# Designing a nanobody against an HMA domain-containing protein

The target is an HMA domain-containing protein from unclassified Spirochaetota.

Target sequence: MGHCSGCDGNCSGESCDTHSHGDCGGCEDITLTIKNFSQEAGRASLKMLSRFTAVKKSRLSGNKLLFKLASPSEITRIKSFLKDKGIQLV

Starting nanobody, numbered sequentially rather than by an antibody scheme: QVQLVESGGGLVQAGGSLRLSCAASGFLYNIIEMGWYRQAPGKEREFVAAIIVGGGNTYYADSVKGRFTISRDNAKNTVYLQMNSLKPEDTAVYYCAVEKPRGPGSFTDIEYWGQGTQVTVSS

Predicted complex (target, then binder):
Amino acid sequence: MGHCSGCDGNCSGESCDTHSHGDCGGCEDITLTIKNFSQEAGRASLKMLSRFTAVKKSRLSGNKLLFKLASPSEITRIKSFLKDKGIQLV
Amino acid sequence: QVQLVESGGGLVQAGGSLRLSCAASGFLYNIIEMGWYRQAPGKEREFVAAIIVGGGNTYYADSVKGRFTISRDNAKNTVYLQMNSLKPEDTAVYYCAVEKPRGPGSFTDIEYWGQGTQVTVSS
Repeated sequence: MGHCSGCDGNCSGESCDTHSHGDCGGCEDITLTIKNFSQEAGRASLKMLSRFTAVKKSRLSGNKLLFKLASPSEITRIKSFLKDKGIQLV
Repeated sequence: QVQLVESGGGLVQAGGSLRLSCAASGFLYNIIEMGWYRQAPGKEREFVAAIIVGGGNTYYADSVKGRFTISRDNAKNTVYLQMNSLKPEDTAVYYCAVEKPRGPGSFTDIEYWGQGTQVTVSS
């Protein structure tokens, strides 16, 4: 069992990534699908996610935005921010 | 001729308050976001707060939620950051930022930055 106390930095930080074989139990794996995808929209979405410290390990796979979320309650605000910046989600 | 003029920084005791202002001039149209970033010595610049011009939605970094409030004067293209319950870790140069799209339908923004205003919080 690792030293993770949650996902606030431990799940994406050196202590979680380098120490624990168990997953940090507070992180959820999130997949959001970008409607009418373009590389510009994808890259912009990653930059937008960087404003949320609860978001870890964000990346694109095709038209999908993948990340770990340390605070599940933040998903509504994350989706709202993406939409406010013009990103369409499925 | 875009100009961002920041004011309101200074030295304050922990637990105190400051209000920052940023006046944007030279903009004609299409500002989508106004906000604040900060940079402490030896650290990268980090997001603090933003307001979306169209809908007025606000967004905050986790470290400042509940303590800082961003607001905008719709008539003046002026954004404010009310900073309450200040902590020594809030010590940084605070930068105003304004974003608009490079072109129609673009997700790549043009970013404009102020010169920064120092906030120092002593214990």

All structures and effects on binding described here are computed predictions, not measurements.

## CDR3 and the charged face of the target

Q: Are F107P and T108P together harmful or helpful?

A: Very harmful, the prediction suggests. In the binder's CDR3, Phe107 rests against target Glu40, Ala41, Ala44, Gly86 and Ile87, and both replaced residues hydrogen-bond to that glutamate through their backbones. Proline has neither an aromatic ring nor a backbone NH, which may be why this candidate cannot be placed reliably. The starting design remains the parent, the best design so far.

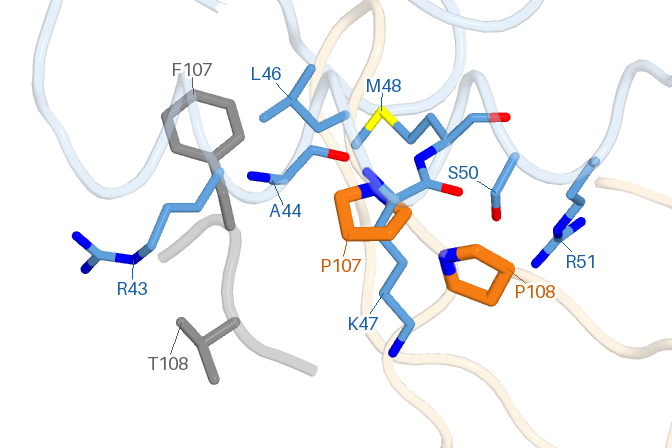
F107P and T108P laid onto the parent's pose, with old side chains gray, new ones orange and target residues, including Ala44, Lys47 and Met48, blue. Here and below, any dashes link polar atoms that lie close in one sampled model; the text goes by what most predictions agree on, which may be fewer bonds.

Q: Do G103R and E111Y strengthen the binder's hold on the target?

A: Yes, predicted binding is stronger. Binder position 103 makes no lasting contact before or after. Further along CDR3, Glu111 gives up a salt bridge with target Lys47, and Tyr111 hydrogen-bonds to target Arg51. The binder also loses the links from its Tyr59 to target Ser80 and from its Asp109 to target Lys85. The tyrosine's reach may help, but neither substitution is tested alone. This candidate becomes the parent.

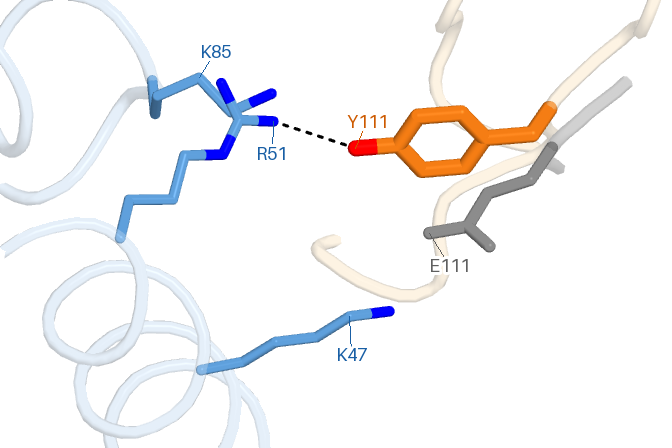
E111Y with target Lys47, Arg51 and Lys85.

Q: Does the I52G candidate outperform the parent?

A: No, it is predicted to underperform badly. Ile52 in CDR2 lies against target Asp84, and with glycine no dependable binding arrangement emerges. Removing the side chain probably leaves a gap and loosens the backbone.

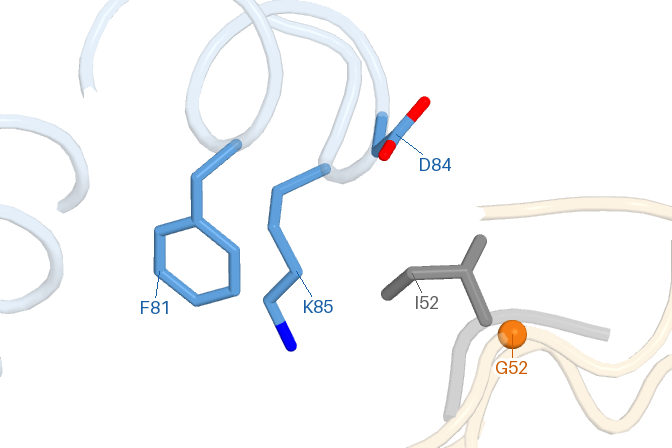
I52G laid onto the parent's pose, near target Phe81, Asp84 and Lys85.

Q: Does a candidate with A50Y and I52R bind more tightly than the parent?

A: No, far less tightly, as modelled. In CDR2, Ala50 grazes target Arg51 and Ile52 meets target Asp84. An arginine might seem a natural partner for that aspartate, yet the complex becomes uncertain. The larger side chains may crowd the interface, though their effects cannot be separated.

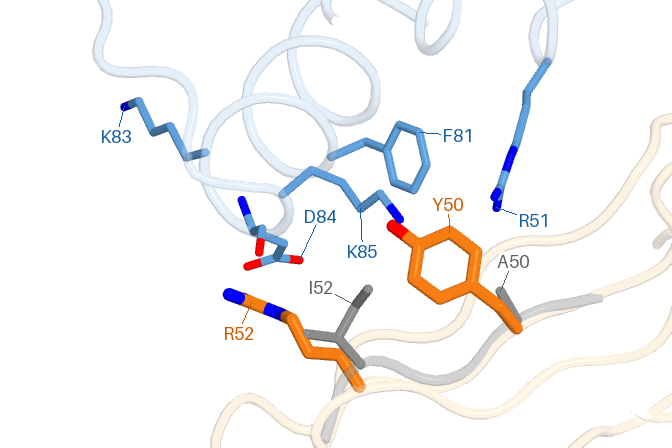
A50Y and I52R laid onto the parent's pose, near target Arg51, Phe81 and Asp84.

Q: Could you say whether Y111K is a favourable change?

A: It is predicted to be strongly unfavourable. Binder Tyr111 hydrogen-bonds to target Arg51, whereas the lysine candidate finds no convincing fit. A positive charge near target Arg51 and Lys85 is plausibly repelled.

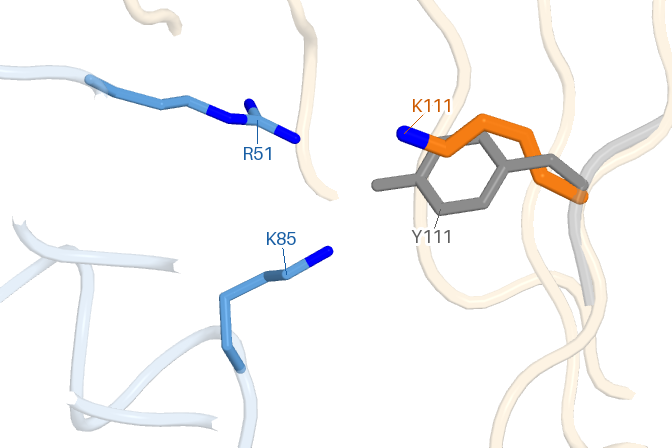
Y111K laid onto the parent's pose, beside target Arg51 and Lys85.

## The CDR3 segment beside target Glu40

Q: Does F107P alone cost us anything in binding?

A: Yes, a great deal of predicted binding is lost. Even with binder Thr108 intact, the candidate has no reliable placement. This suggests that the binder depends on Phe107, for its ring on the target's small nonpolar patch, its backbone hydrogen bond to target Glu40, or both.

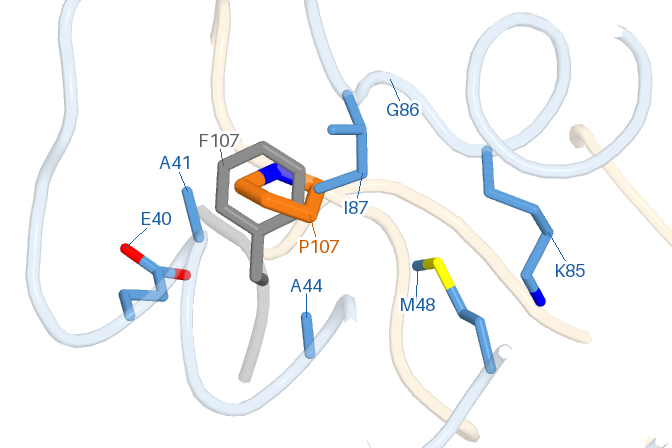
F107P with target Glu40, Ala41, Ala44, Gly86 and Ile87.

Q: Is S106T harmful or helpful?

A: Very helpful, according to the prediction. Binder Ser106 hydrogen-bonds to target Glu40, while Thr106 only brushes it, and binder Thr108 loses its backbone bond there too. The gains lie elsewhere: binder Asn57 and Tyr59 form hydrogen bonds to target Ser80, the backbone of binder Thr58 bonds to target Arg77, and binder Lys65 no longer sits close to that like-charged arginine.

The local contacts do not explain the result. Threonine's branched side chain may restrict the loop and shift how the whole nanobody sits. This candidate becomes the parent, carrying G103R, S106T and E111Y.

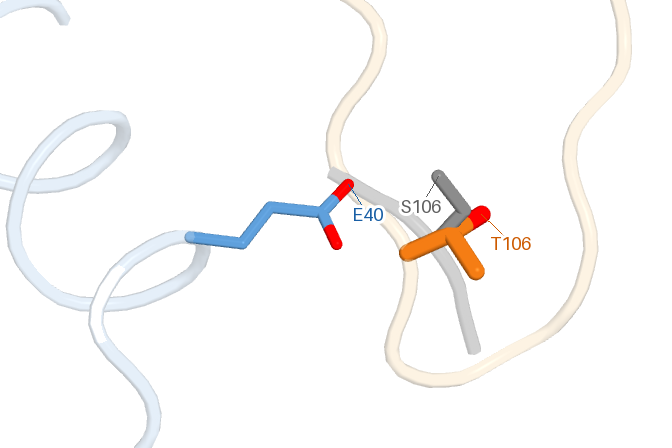
S106T beside target Glu40.

## Along the target helix from Arg77 to Lys85

Q: Does E99D strengthen the binder's hold?

A: No, computed binding gets much weaker. Either acid at this CDR3 position forms a salt bridge with target Lys85. However, binder Arg102 loses its bond to that lysine's backbone, binder Ile32 now presses against the lysine, and binder Asn57 lets go of target Ser80. Aspartate is one carbon shorter, so keeping the bridge may pull its surroundings out of place.

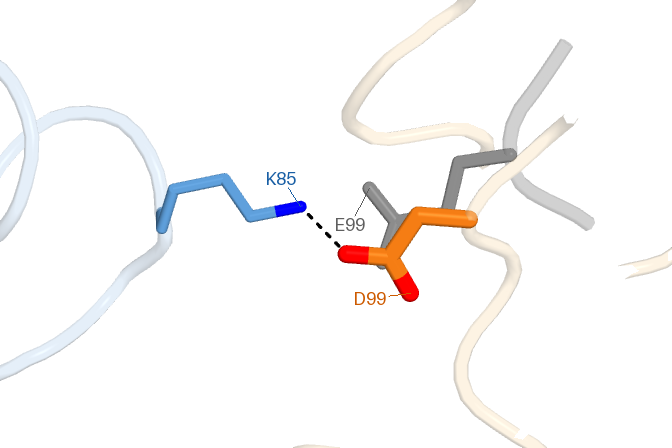
E99D beside target Lys85.

Q: Does the candidate with I32H and T58Q outperform the parent?

A: No, it falls far behind in the prediction. Ile32 in CDR1 lightly contacts target Asp84 and Lys85, while His32 has no stable partner. Gln58 in CDR2 keeps the backbone bond to target Arg77, but neighbouring binder Asn57 loses its bond to target Ser80. Either substitution could be responsible.

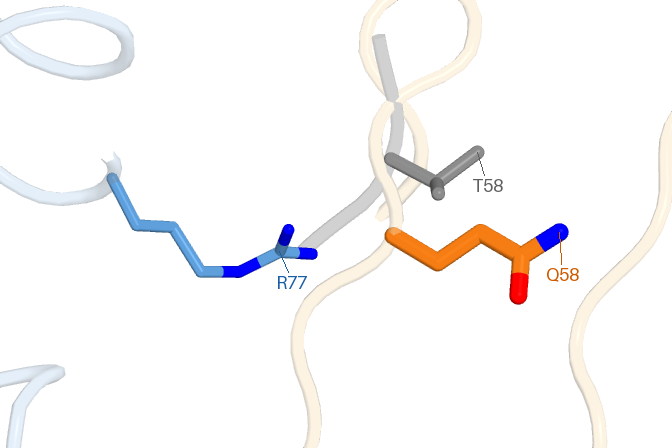
T58Q beside target Arg77.

Q: With N57G and R102K, does the nanobody bind more tightly?

A: No, it is expected to bind far less tightly. In the parent, binder Asn57 hydrogen-bonds to target Ser80 and Asp84, and Arg102 in CDR3 bonds to the backbone of target Lys85. The candidate yields no trustworthy complex, perhaps because it gives up both attachments to this helix at once.

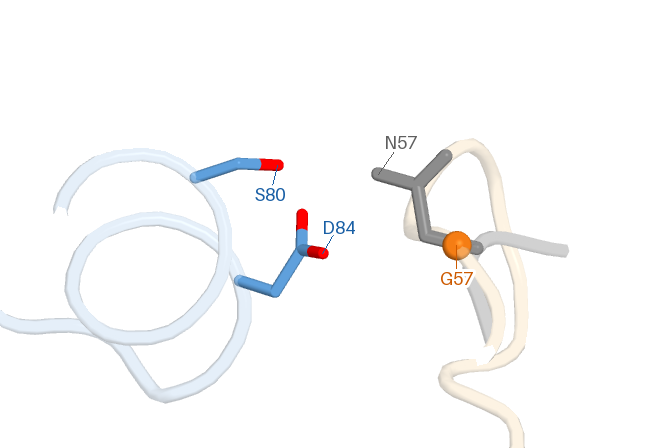
N57G laid onto the parent's pose, near target Ser80 and Asp84.

Q: Would you call I32Y with Y59F a favourable change?

A: No, it is modelled as highly unfavourable. Binder Tyr32 leans on target Lys85 more than isoleucine does. In CDR2, Phe59 still lies against target Arg77 and Phe81 and adds target Phe52, but it lacks tyrosine's hydrogen bonds to target Ser80, Phe81 and Asp84. Binder Ile52 gains contact with target Phe81, while framework Tyr37 and Phe47 lose target Arg51 and binder Asn57 loses target Asp84. The missing hydroxyl is a plausible cause, though it is not isolated here.

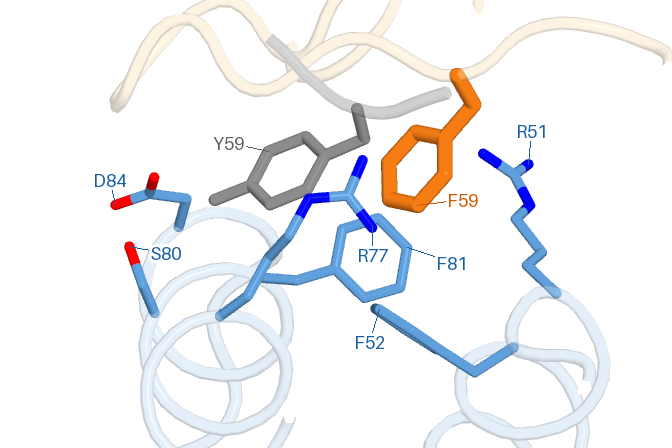
Y59F with target Phe52, Arg77, Ser80, Phe81 and Asp84.

## Aromatic and charged side chains of the binding loops

Q: Do G105L and F107W cost us anything?

A: Yes, predicted binding drops sharply. Binder Gly105 skims target Glu40, and Leu105 makes no consistent contact. Binder Trp107 covers much the same patch as phenylalanine but loses target Met48 and the backbone bond to target Glu40. Hydrogen bonds to target Ser80 and the backbone of target Lys85 also disappear. The added bulk may change how the loop is seated.

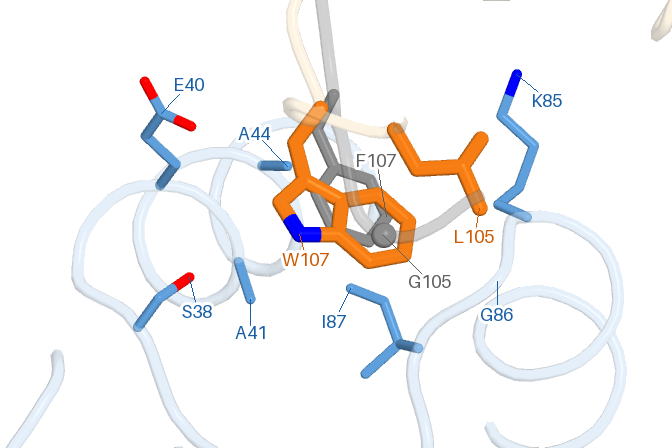
G105L and F107W with target Glu40, Ala41, Ala44 and Ile87.

Q: Is Y111R harmful or helpful?

A: Very harmful, as computed. In the current parent, binder Tyr111 hydrogen-bonds to both target Arg51 and Lys85, and with arginine the binder's position becomes uncertain. As with lysine, repulsion is a likely reason, since a neutral hydroxyl can accept hydrogen bonds from basic neighbours that would push a positive group away.

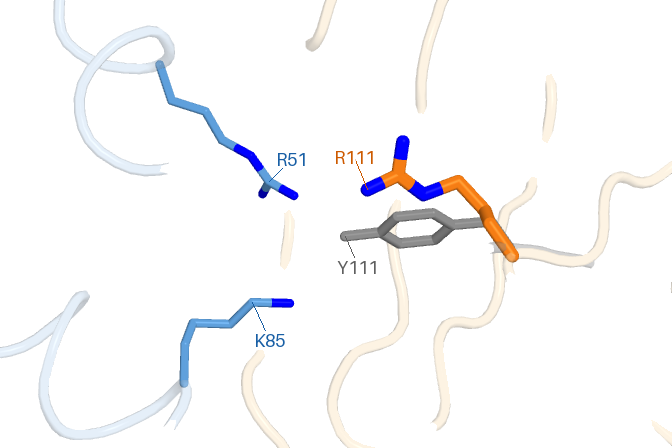
Y111R laid onto the parent's pose, beside target Arg51 and Lys85.

Q: Does R102K by itself strengthen the hold?

A: No, modelled binding is much weaker. Binder Arg102 bonds to the backbone of target Lys85 despite their like charges, whereas Lys102 keeps no regular contact. The CDR2 bonds to the side chain of target Ser80 go too, as does the contact of binder Phe107 with target Met48. Since the charge is unchanged, arginine's reach and hydrogen-bonding geometry probably matter.

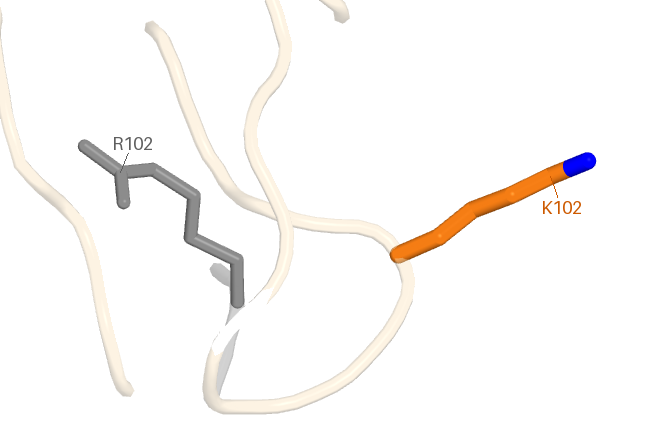
R102K, with the parent laid onto the candidate's pose and no target residue near enough to be drawn.

Q: Does the Y59V candidate outperform the parent?

A: No, it is predicted to do far worse. Binder Tyr59 combines ring packing and hydrogen bonding across target Arg77, Ser80, Phe81 and Asp84. Valine is short and has no hydroxyl, and the nanobody docks differently, with its Val59 against target Arg43. The tyrosine appears to help fix the binder's orientation.

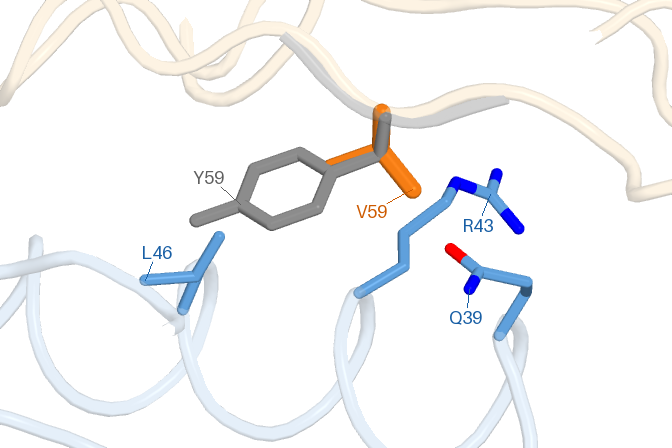
Y59V, with the parent laid onto the candidate's pose, near target Gln39, Arg43 and Leu46.

## The target's nonpolar patch and the CDR2 contacts

Q: Does a candidate with A50D and F107V bind more tightly than the parent?

A: No, much less tightly, by prediction. Binder Ala50 only just reaches target Arg51, and an aspartate could in principle pair with it, but no credible complex forms. Valine may cover too little of the patch occupied by binder Phe107, or the new charge may be costly to bury.

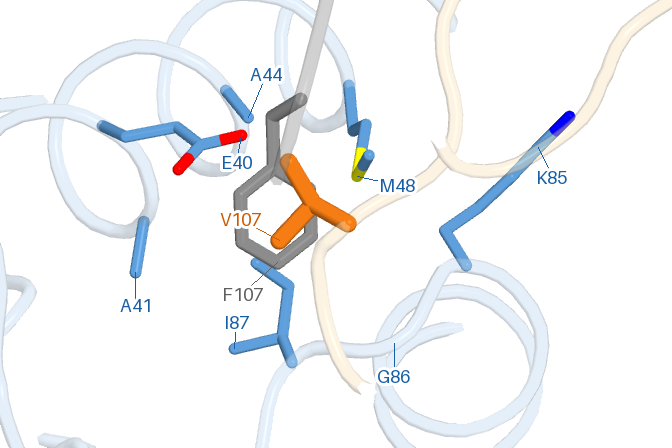
F107V with target Ala41, Ala44, Met48 and Ile87.

Q: Could you say whether N57A with F107W is favourable?

A: The pair is predicted to be very unfavourable. Alanine lacks the amide with which binder Asn57 bonds to target Ser80 and Asp84, and tryptophan puts a larger ring on the nonpolar patch. The resulting structure is too uncertain to show which matters more.

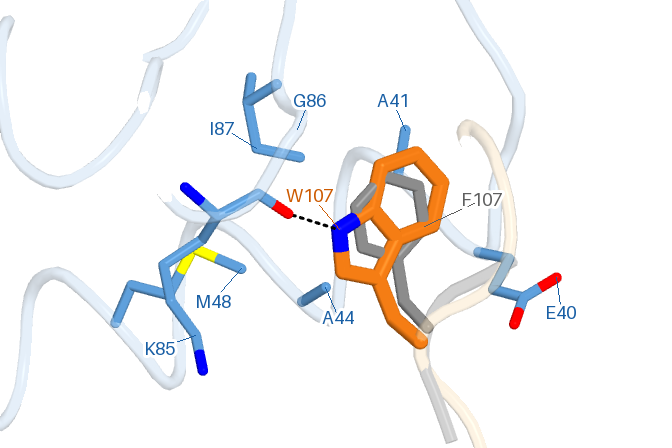
F107W with target Glu40, Ala44, Met48 and Ile87.

Q: Does F107I cost us anything in binding?

A: Yes, the expected loss is large. Binder Ile107 still touches target Ala41, Gly86 and Ile87, but loses phenylalanine's contacts with target Glu40, Ala44 and Met48. Binder Asn57 and Tyr59 lose bonds to target Ser80, and binder Lys65 again approaches target Arg77. Being hydrophobic seems insufficient without the span of a flat ring.

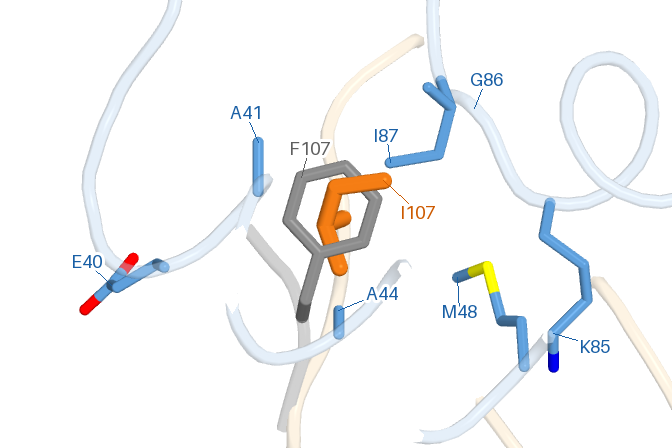
F107I with target Glu40, Ala41, Ala44, Met48 and Ile87.

Q: Is I52Y harmful or helpful?

A: Very harmful, the prediction indicates. Binder Ile52 sits against target Asp84, and although tyrosine could offer that residue a hydrogen bond, the candidate settles into no clear position. Taken with the glycine and arginine candidates, this hints at a space suited to a medium-sized side chain.

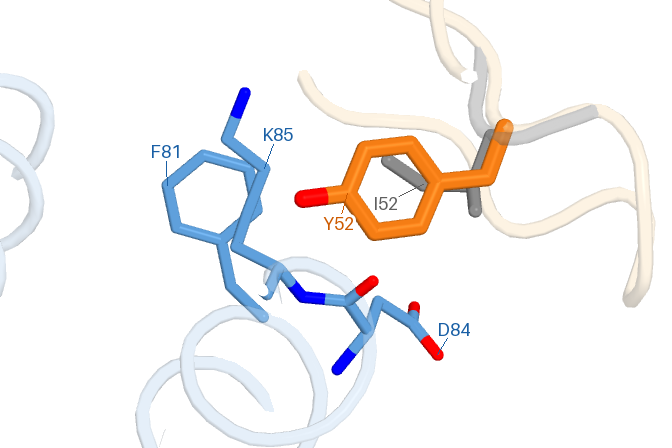
I52Y laid onto the parent's pose, near target Phe81, Asp84 and Lys85.

## The whole interface

The best design overall carries G103R, S106T and E111Y. It is predicted to bind far better than the starting nanobody, and its interface is modelled with confidence.

Final sequence: QVQLVESGGGLVQAGGSLRLSCAASGFLYNIIEMGWYRQAPGKEREFVAAIIVGGGNTYYADSVKGRFTISRDNAKNTVYLQMNSLKPEDTAVYYCAVEKPRRPGTFTDIYYWGQGTQVTVSS

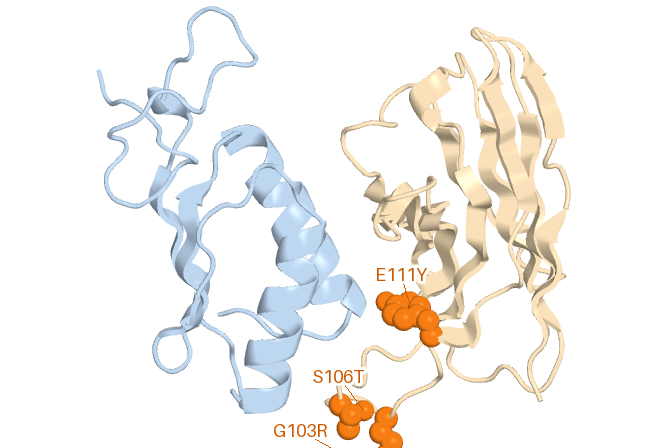
The final complex, with the target pale blue, the binder pale orange and the side chains changed by G103R, S106T and E111Y as orange spheres.

In CDR3, the predictions favour phenylalanine at binder position 107, spanning the target patch around Ala44, Met48 and Ile87, with threonine beside it at 106. Facing target Arg51 and Lys85, they favour a neutral tyrosine at 111 (introduced together with binder Arg103), the longer acid glutamate at 99 and arginine at 102. Binder Glu33, Tyr37 and Phe47 also engage this basic region, and binder Asp62, Lys65 and Asp109 meet target Thr53, Glu74 and Lys47 respectively, though no candidate varies these positions.

In CDR2, the predictions favour isoleucine at 52, tyrosine at 59 and probably asparagine at 57, which is changed only alongside other residues. Together these provide packing and hydrogen bonds around target Ser80, Phe81 and Asp84.

The predictions argue against a positive charge at binder position 111, proline or a smaller aliphatic residue at 107, glycine or a bulky side chain at 52, and valine at 59. They also discourage the seemingly mild E99D and R102K: at those positions this target appears to need reach and shape as well as charge.